# Shaping an antibody against an archaeal AAA+ ATPase

The target is an AAA+ ATPase domain-containing protein from Candidatus Hadarchaeia, possibly just one domain of it. The site lies mostly near its C-terminus, where a loop runs into a strand, followed by an acidic helix and a short tail.

Target sequence: MRIILTGDRGVGKTTVCRRVIEIARKKGLSCVGTITSQQGEDLLVEDISTGERRLLAVVAGSREIPDGIPSCHFLFSREGIEFGRGALRKEGDLLIIDEFGRLELTGRGFDNALAAFKKHRSAILVVRDILKDELLEKLDGVDLRVVEITERNREEAPREIFELACGDVNAH

The binder is an antibody Fv, a pair of heavy-chain and light-chain variable domains.

Starting design: VH: EVQLVESGGGLVKPGGSLKLSCAASGFTFDDYSMSWVRQSPEKRLEWVATILRYGALIYYPDSVKGRFTISRDNAKNTLYLQMSSLRSDDTAIYYCTRSYTVNFYFAYWGQGTILTVSS VL: DIVVTQSPKFMSTSAGDRVSITCKARQDINSYLNWYQQKPGQSPKLLIYRASNRHTGVPDRFTGSGSGTDFTLTISSVQSEDVADYFCQQDYRTSFTFGAGTKLELK

In silico complex, binder last:
């Protein structure tokens, strides 16, 4: 099953994704995709299949990136974006895209993210709650479920999310 | 055989509270999502709440969100619906239903328990 | 919420006739449409899940079809025990809505 994972900023969506990856790997499933994380004021992108990380963005004005792409208060690295795009071209049992943001909604950044999400039968795409409805409009007719992470459910949700994404949809 | 037995229905005044229970047997309760579905006197069916097997993922329609709380006790094989701020349009037969882990169609239904909200 | 519109509201037919009940969604719901039967004095019972799959024990005369926005329940040869109310229900996402129902009667 494809899952749109949503929730408020800072609620722990990335921690939930890492726990789902851990469960999947313990069951012998391969995981692919991207995780965007913060290191200081910088954004890093991680290739889930290899654990490798690259600089994705810096705070605008803090340092220069040649041919960088400005978005909000960040300056994005073209090399970091291409690294993430490469990670999303890989196939596996479970795809995770953490996070799908405004850059992607405008067809920039990880511009292959929606195609990768639609191609995988088991996938998790993380989006902030404020962007959820706009994303869902781009996914009209797509076979998916929506899951909201809250402070109340984030500790127990990973097991249920794994089963929803990777479980047998034809089971009785 | 799958059995779902609802209880706790009755007559309640507007603004009141009531807790419904559903005793489950004949299957491994922890393997399934559970739901409440209600049927009005006009025979209209309305989904009320769903809780997944571990109790972490819960869904409500806007009509009951904030007033109703679904819960489950997997040790007792029991599903609950705590209802508050009841209105006359909450009057219905309330059915306990079993769904599959990854699907949300209602495969098995109990016999229902009647809630009447009237002054 | 995704509104599903069911028609006809009432149907009077003869035993052995072929009948069809339609359910229309306001948006593309893929194949996430289910059909239920409710006989007088009974709880609802699942007939068809995911547009076209018969639930266990459902007779072959019941057929579901359609995808996207337009769905049909067909009874190929109506039996006297098929007198019931019929409901469609979508489970496309995290909102699950029912049609208003179709009452099937024999002449």
């Amino acid at each position: 099953m494809r899952i749109i994972l949503t929730g408020d900023r800072g609620v722990g969506k990335t921690t939930v994704c890492r726990r789902v990856i851990e469960i999947a790997r313990k069951k012998g499933l391969s995981c692919v995709g991207t995780i965007t994380s913060q290191q200081g004021e910088d954004l890093l992108v991680e290739d889930i299949s290899t654990g490798e990380r690259r600089l994705l963005a810096v705070v605008a004005g803090s340092r220069e990136i040649p041919d960088g792409i400005p978005s909000c208060h960040f300056l994005f690295s073209r090399e970091g974006i291409e690294f993430g795009r490469g990670a999303l071209r890989k196939e596996g049992d479970l795809l995770i895209i953490d996070e799908f943001g405004r850059l992607e909604l405008t067809g920039r950044g990880f511009d292959n993210a929606l195609a990768a999400f639609k191609k995988h039968r088991s996938a998790i795409l993380v989006v902030r709650d404020i962007l959820k409805d706009e994303l869902l409009e781009k996914l009209d007719g797509v076979d998916l479920r929506v899951v909201e992470i809250t402070e109340r459910n984030r500790e127990e949700a990973p097991r249920e999310i794994f089963e929803l994404a990777c479980g047998d949809v034809n089971a009785h | 055989e799958v059995q779902l037995v609802e209880s706790g229905g009755g007559l309640v005044k507007p603004g009141g509270s009531l807790k419904l229970s559903c005793a489950a047997s004949g299957f491994t309760f922890d393997d399934y999502s559970m739901s409440w579905v209600r049927q009005s006197p006009e025979k209209r069916l309305e989904w009320v709440a769903t809780i997944l097997r571990y109790g972490a993922l819960i869904y409500y329609p806007d009509s009951v969100k904030g007033r109703f709380t679904i819960s489950r006790d997997n040790a007792k094989n029991t599903l609950y619906l705590q209802m508050s701020s009841l209105r006359s349009d909450d009057t219905a037969i309330y059915y306990c239903t079993r769904s599959y882990t990854v699907n949300f169609y209602f495969a098995y239904w109990g016999q229902g328990t009647i809630l009447t909200v009237s002054s | 919420d995704i509104v599903v519109t069911q028609s006809p509201k009432f149907m009077s037919t003869s035993a052995g006739d072929r009948v069809s009940i339609t359910c229309k969604a306001r948006q593309d719901i893929n194949s996430y449409l289910n059909w239920y039967q409710q006989k007088p004095g009974q709880s609802p019972k699942l007939l068809i899940y995911r547009a076209s799959n018969r639930h266990t024990g459902v007779p072959d005369r019941f057929t579901g079809s359609g995808s996207g926005t337009d769905f049909t329940l067909t009874i190929s040869s109506v039996q006297s025990e098929d007198v019931a109310d019929y409901f469609c229900q979508q489970d496309y996402r995290t909102s699950f809505t029912f049609g208003a129902g179709t009452k099937l009667e024999l002449k």

Residues are numbered sequentially along each chain, without an antibody numbering scheme. All structures and binding effects here are computed, not measured.

At the start, heavy-chain CDR-H2 meets the target's helix at E160 and E163, while CDR-H3 reaches its tail at V169 to H172. The light chain covers the target's loop and strand from L139 to V146. Each round applies one or more swaps to the current lead, the best design so far.

## Around the acidic helix and tail

Round 1 tries heavy-chain L57P. Its predicted effect on binding is strongly negative. The leucine rests against target V147 and E160, and its backbone hydrogen-bonds to E160. Proline has no backbone NH to donate and restricts a loop's shape, either of which could matter. The variant has no reliable modelled pose, so these remain inferences.

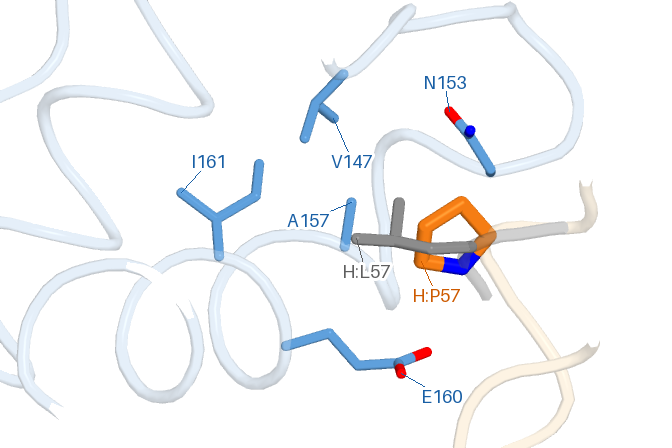
Heavy-chain L57P overlaid on the earlier pose, with the old side chain gray, the new one orange and target residues, including V147 and E160, blue. These views use one predicted model apiece and draw its polar contacts as dashes; some don't hold up in repeat predictions, and the text doesn't count them.

Round 2 pairs heavy-chain L57R with light-chain Y92M. With both in place, predicted binding falls sharply. Arginine puts a charge where leucine meets the target's nonpolar V147. Methionine lacks the hydroxyl through which tyrosine bonds to the backbone of target G141 and V142. The variant cannot be placed with confidence, and neither swap can be blamed alone.

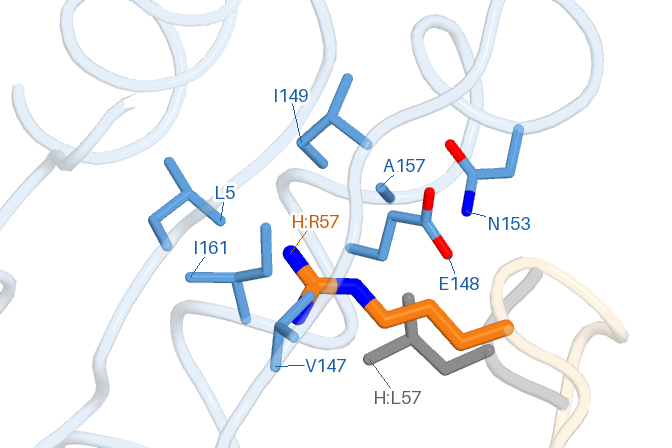
Heavy-chain L57R overlaid on the earlier pose, near target V147, I149 and I161.

Round 3 combines heavy-chain L52R, Y54Q and F104W. Bearing these swaps, the antibody is expected to bind far less strongly. In the current lead, the leucine touches target E160, the tyrosine spans target R159, E160 and E163, and the phenylalanine leans on target R145. Changing all three may disrupt too much packing, though there is no trustworthy pose to check.

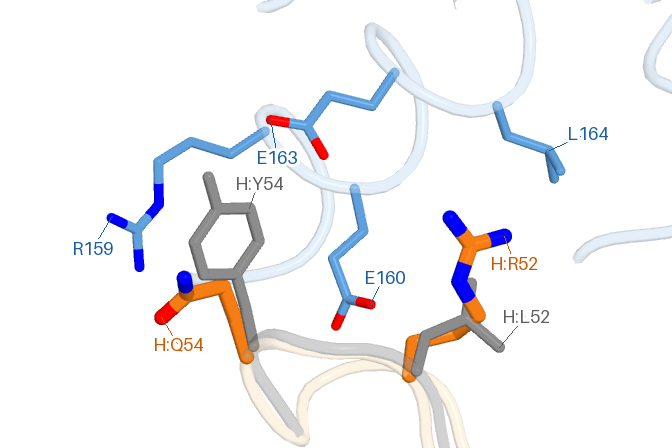
Heavy-chain Y54Q and L52R overlaid on the earlier pose, beside target R159, E160, E163 and L164.

In round 4, heavy-chain N103L yields a binder predicted to grip about as firmly as the current lead. Asparagine's hydrogen bond to the backbone of target V169 gives way to leucine packing against the same residue, apparently a fair exchange. The starting design remains the current lead.

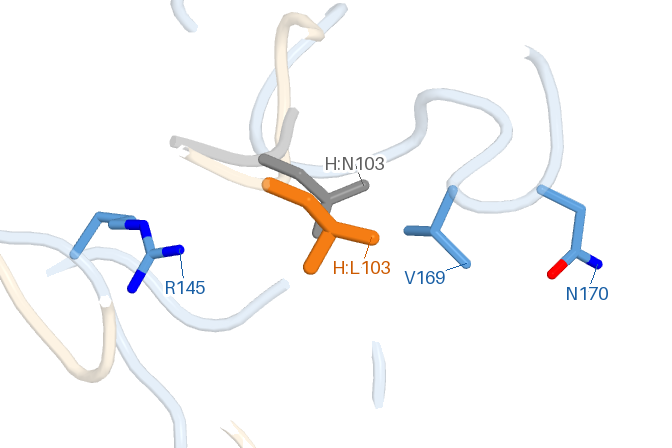
Heavy-chain N103L beside target R145, V169 and N170.

In round 5, introducing heavy-chain R53N increases predicted affinity. A salt bridge to target E163 becomes a neutral hydrogen bond, and a backbone bond to target E160 disappears. Elsewhere, heavy-chain L52 gains contact with target L164, heavy-chain A56 shifts its packing from target E160 to A157, and light-chain Y32 reaches target M1. The benefit may come from this wider resettling. The variant becomes the current lead.

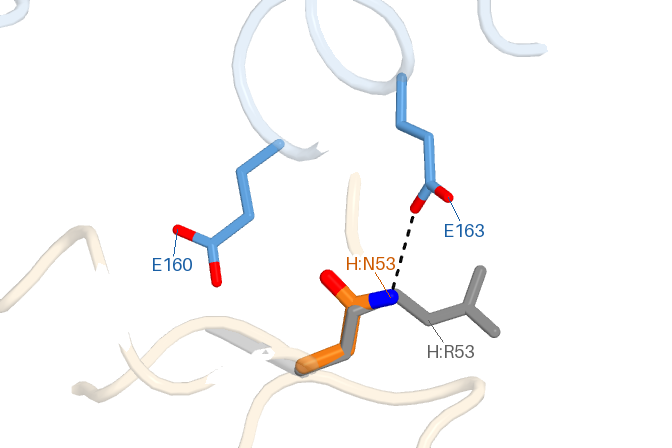
Heavy-chain R53N facing target E160 and E163.

Round 6 tries heavy-chain A56S, and what it produces is much weaker predicted binding. Alanine sits against target E156 and A157. Serine adds a side-chain hydrogen bond to target E160 and a backbone one to N153, but loses the A157 contact. Heavy-chain L52 also lets go of target L164, and heavy-chain N53 of target E163. The hydroxyl may displace a closely fitted loop, costing more than its new bonds return.

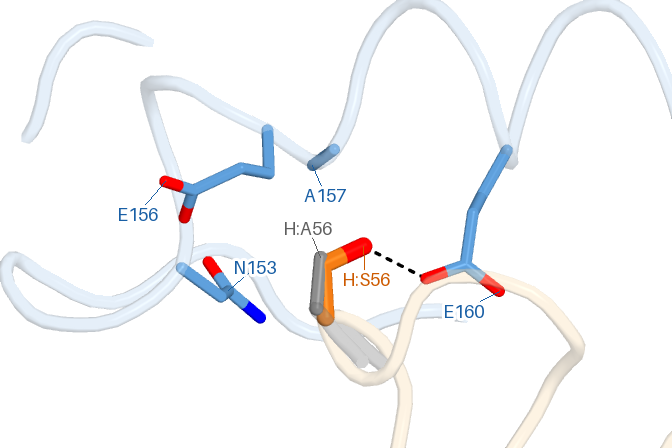
Heavy-chain A56S among target N153, E156, A157 and E160.

## The G141 loop and the helix flank

Round 7 makes light-chain N30T, whose computed effect on binding is roughly neutral. Asparagine bonds to the backbone of target G141, whereas threonine touches G141 and D143 and bonds to the latter. One polar attachment seems to stand in for another, and the swap is not kept.

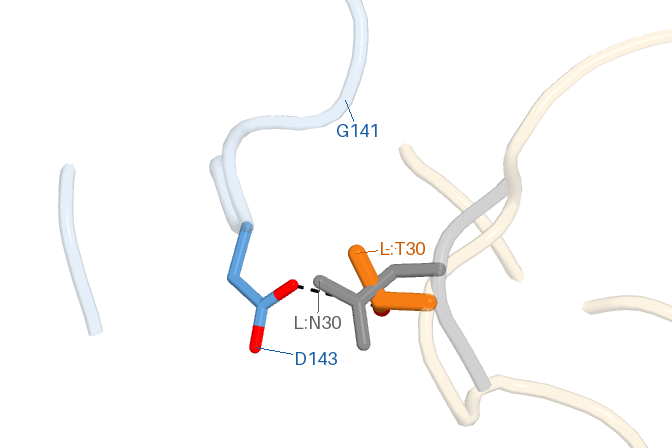
Light-chain N30T beside target G141 and D143.

Round 8 combines heavy-chain L52R and V102I. With these in place, modelled binding falls. Arginine keeps leucine's contact with target L164 but loses E160, forming no salt bridge despite the opposite charges. Isoleucine adds target D168 to valine's contacts with G167 and V169, while heavy-chain Y59 loses its bond to the backbone of target V146. Both variants containing L52R fare poorly, but neither tests it alone.

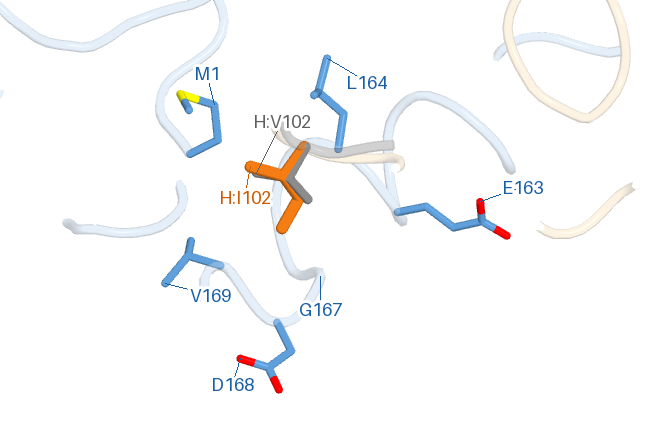
Heavy-chain V102I near target L164, G167, D168 and V169.

In round 9, the antibody bearing heavy-chain Y54H is predicted to bind with essentially unchanged strength. Histidine preserves the packing against target R159 and E160, the backbone bond to E160 and the hydrogen bond to E163. Either polar ring appears to serve, and the current lead keeps its tyrosine.

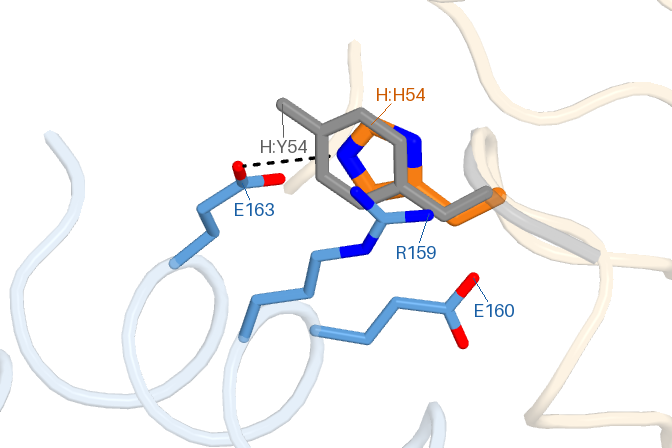
Heavy-chain Y54H against target R159, E160 and E163.

In round 10, heavy-chain N53R, N103Q and F104L yield a binder expected to grip less firmly than the current lead. Arginine restores the salt bridge to target E163. However, glutamine only grazes target V169, where asparagine makes a hydrogen bond, and leucine scarcely reaches target R145. A flat aromatic ring can lie along an arginine in a way leucine cannot, which may account for part of the loss.

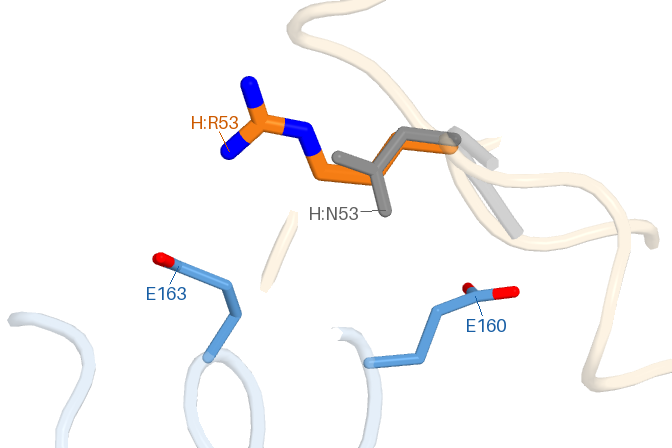
Heavy-chain N53R facing target E160 and E163.

## Along the loop and strand

Round 11 pairs heavy-chain N53R with light-chain Y92F. Introducing them increases predicted affinity. The salt bridge to target E163 returns, while heavy-chain Y54 loses its bond to that residue. Phenylalanine gives up tyrosine's hydrogen bonds to target G141 and V142, but still lies against both, adds D143 and keeps the backbone bond to R145.

This becomes the current lead. Because N53R undoes the earlier swap, the design differs from the start only by light-chain Y92F. That swap is therefore favorable on its own in the starting background, perhaps because the ring settles better without its hydroxyl.

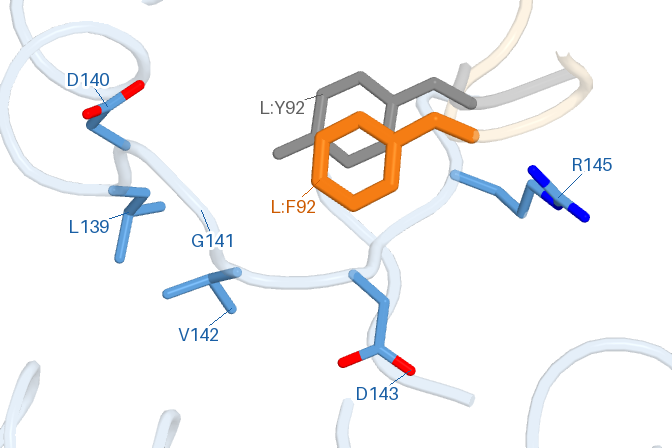
Light-chain Y92F beside target G141, V142, D143 and R145.

Round 12 brings together heavy-chain L57I and light-chain N30Q and T94S. What they produce is tighter predicted binding. Isoleucine retains leucine's contacts with target V147 and E160 and also reaches the hydrophobic I161. Glutamine, longer than an asparagine that now only brushes the loop, bonds to target D143 and the backbone of G141. Serine trades threonine's packing against target R145 and V146 for a bond to the V146 backbone. Any of these could contribute, and all three carry forward into the current lead.

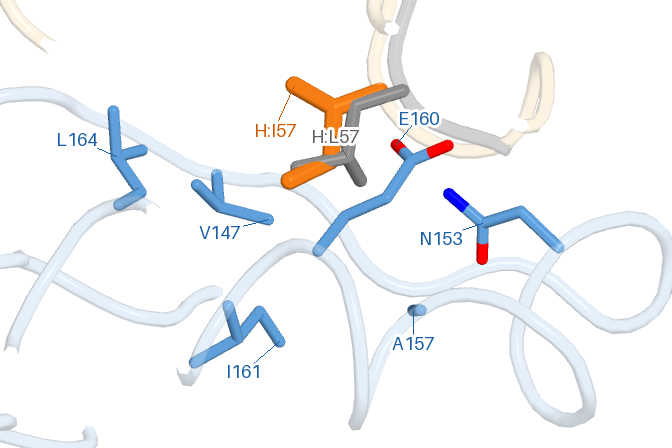
Heavy-chain L57I among target V147, A157, E160 and I161.

Round 13 tries heavy-chain F104Y with light-chain F92V. Their modelled effect on binding is strongly negative. Tyrosine meets target R145 much as phenylalanine does. Valine keeps contact with target D143 and gains a backbone bond to L144, but leaves G141 and V142 uncovered. Losing that coverage is a plausible cause, although the added heavy-chain hydroxyl cannot be ruled out.

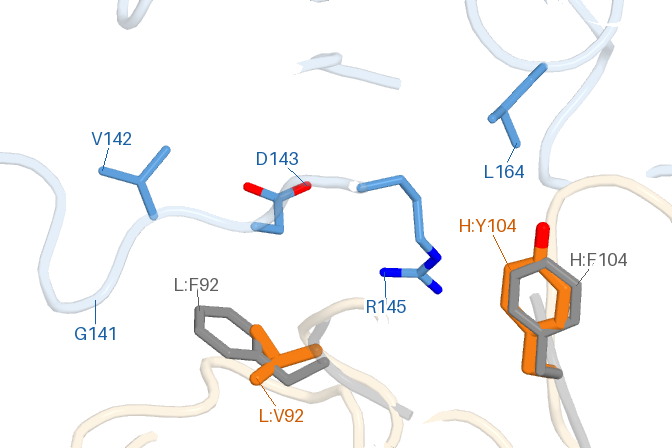
Light-chain F92V and heavy-chain F104Y near target G141, V142, D143 and R145.

Round 14 makes light-chain F92Y and S94W. With both in place, predicted binding falls. Tyrosine bonds to the backbone of target V142 but loses phenylalanine's loop packing and backbone bond to R145. Tryptophan spreads over target L136, L144 and V146 at the expense of serine's hydrogen bond, and light-chain Q30 loses its bond to target D143. The bulky ring may push its neighbors out of position. Neither swap is kept.

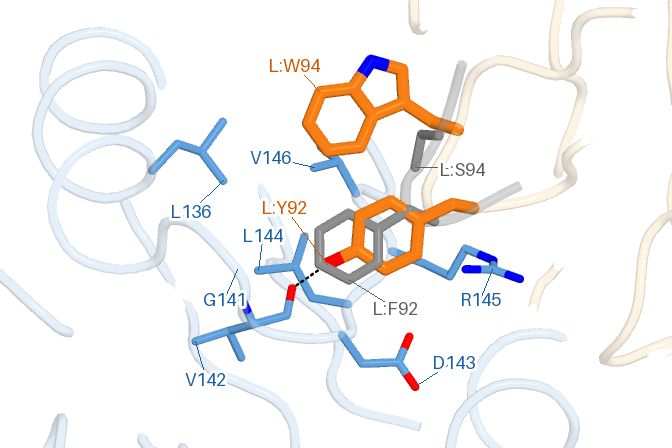
Light-chain F92Y and S94W near target L136 and the stretch from G141 to V146.

## The whole interface

The best design overall comes from round 12 and is predicted to bind far better than the start. It carries heavy-chain L57I and light-chain N30Q, Y92F and T94S, and its interface is modelled with confidence.

Final design: VH: EVQLVESGGGLVKPGGSLKLSCAASGFTFDDYSMSWVRQSPEKRLEWVATILRYGAIIYYPDSVKGRFTISRDNAKNTLYLQMSSLRSDDTAIYYCTRSYTVNFYFAYWGQGTILTVSS VL: DIVVTQSPKFMSTSAGDRVSITCKARQDIQSYLNWYQQKPGQSPKLLIYRASNRHTGVPDRFTGSGSGTDFTLTISSVQSEDVADYFCQQDFRSSFTFGAGTKLELK

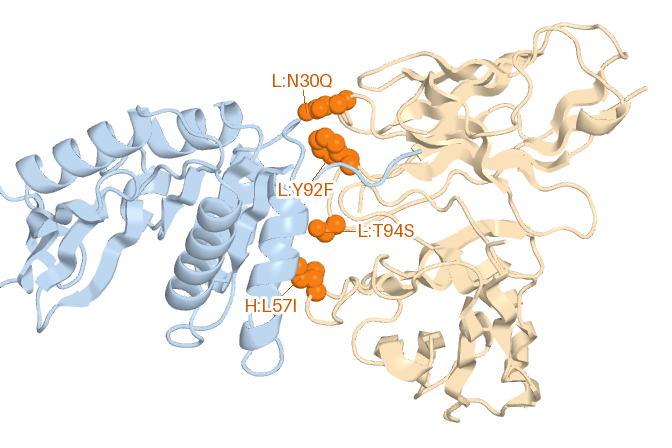
The final complex, with the target pale blue, the binder pale orange and side chains that differ from the start as orange spheres.

At the helix, the predictions favor a loop whose backbone, at heavy-chain positions 54 to 57, hydrogen-bonds to target E160. That loop suits tyrosine or histidine at 54, a small alanine at 56, and a branched hydrophobic residue at 57 against target V147 and I161. Heavy-chain 53 can meet target E163 with arginine or asparagine, so a salt bridge appears optional. Heavy-chain F104 supplies a ring against target R145, while heavy-chain 103 tolerates asparagine or leucine.

At the loop and strand, the predictions favor phenylalanine at light-chain 92, covering target G141 to D143. Glutamine at light-chain 30 and serine at 94 add hydrogen bonds, though their support comes only from a combined change.

The clearest things to avoid are proline at heavy-chain 57 and serine at 56. Arginine at heavy-chain 52 or 57, leucine at heavy-chain 104, valine at light-chain 92 and tryptophan at light-chain 94 are suspect, but only from combinations. Overall, the predictions favor side chains that fit closely and preserve their neighbors' contacts over those that simply add charge, bulk or another hydrogen bond.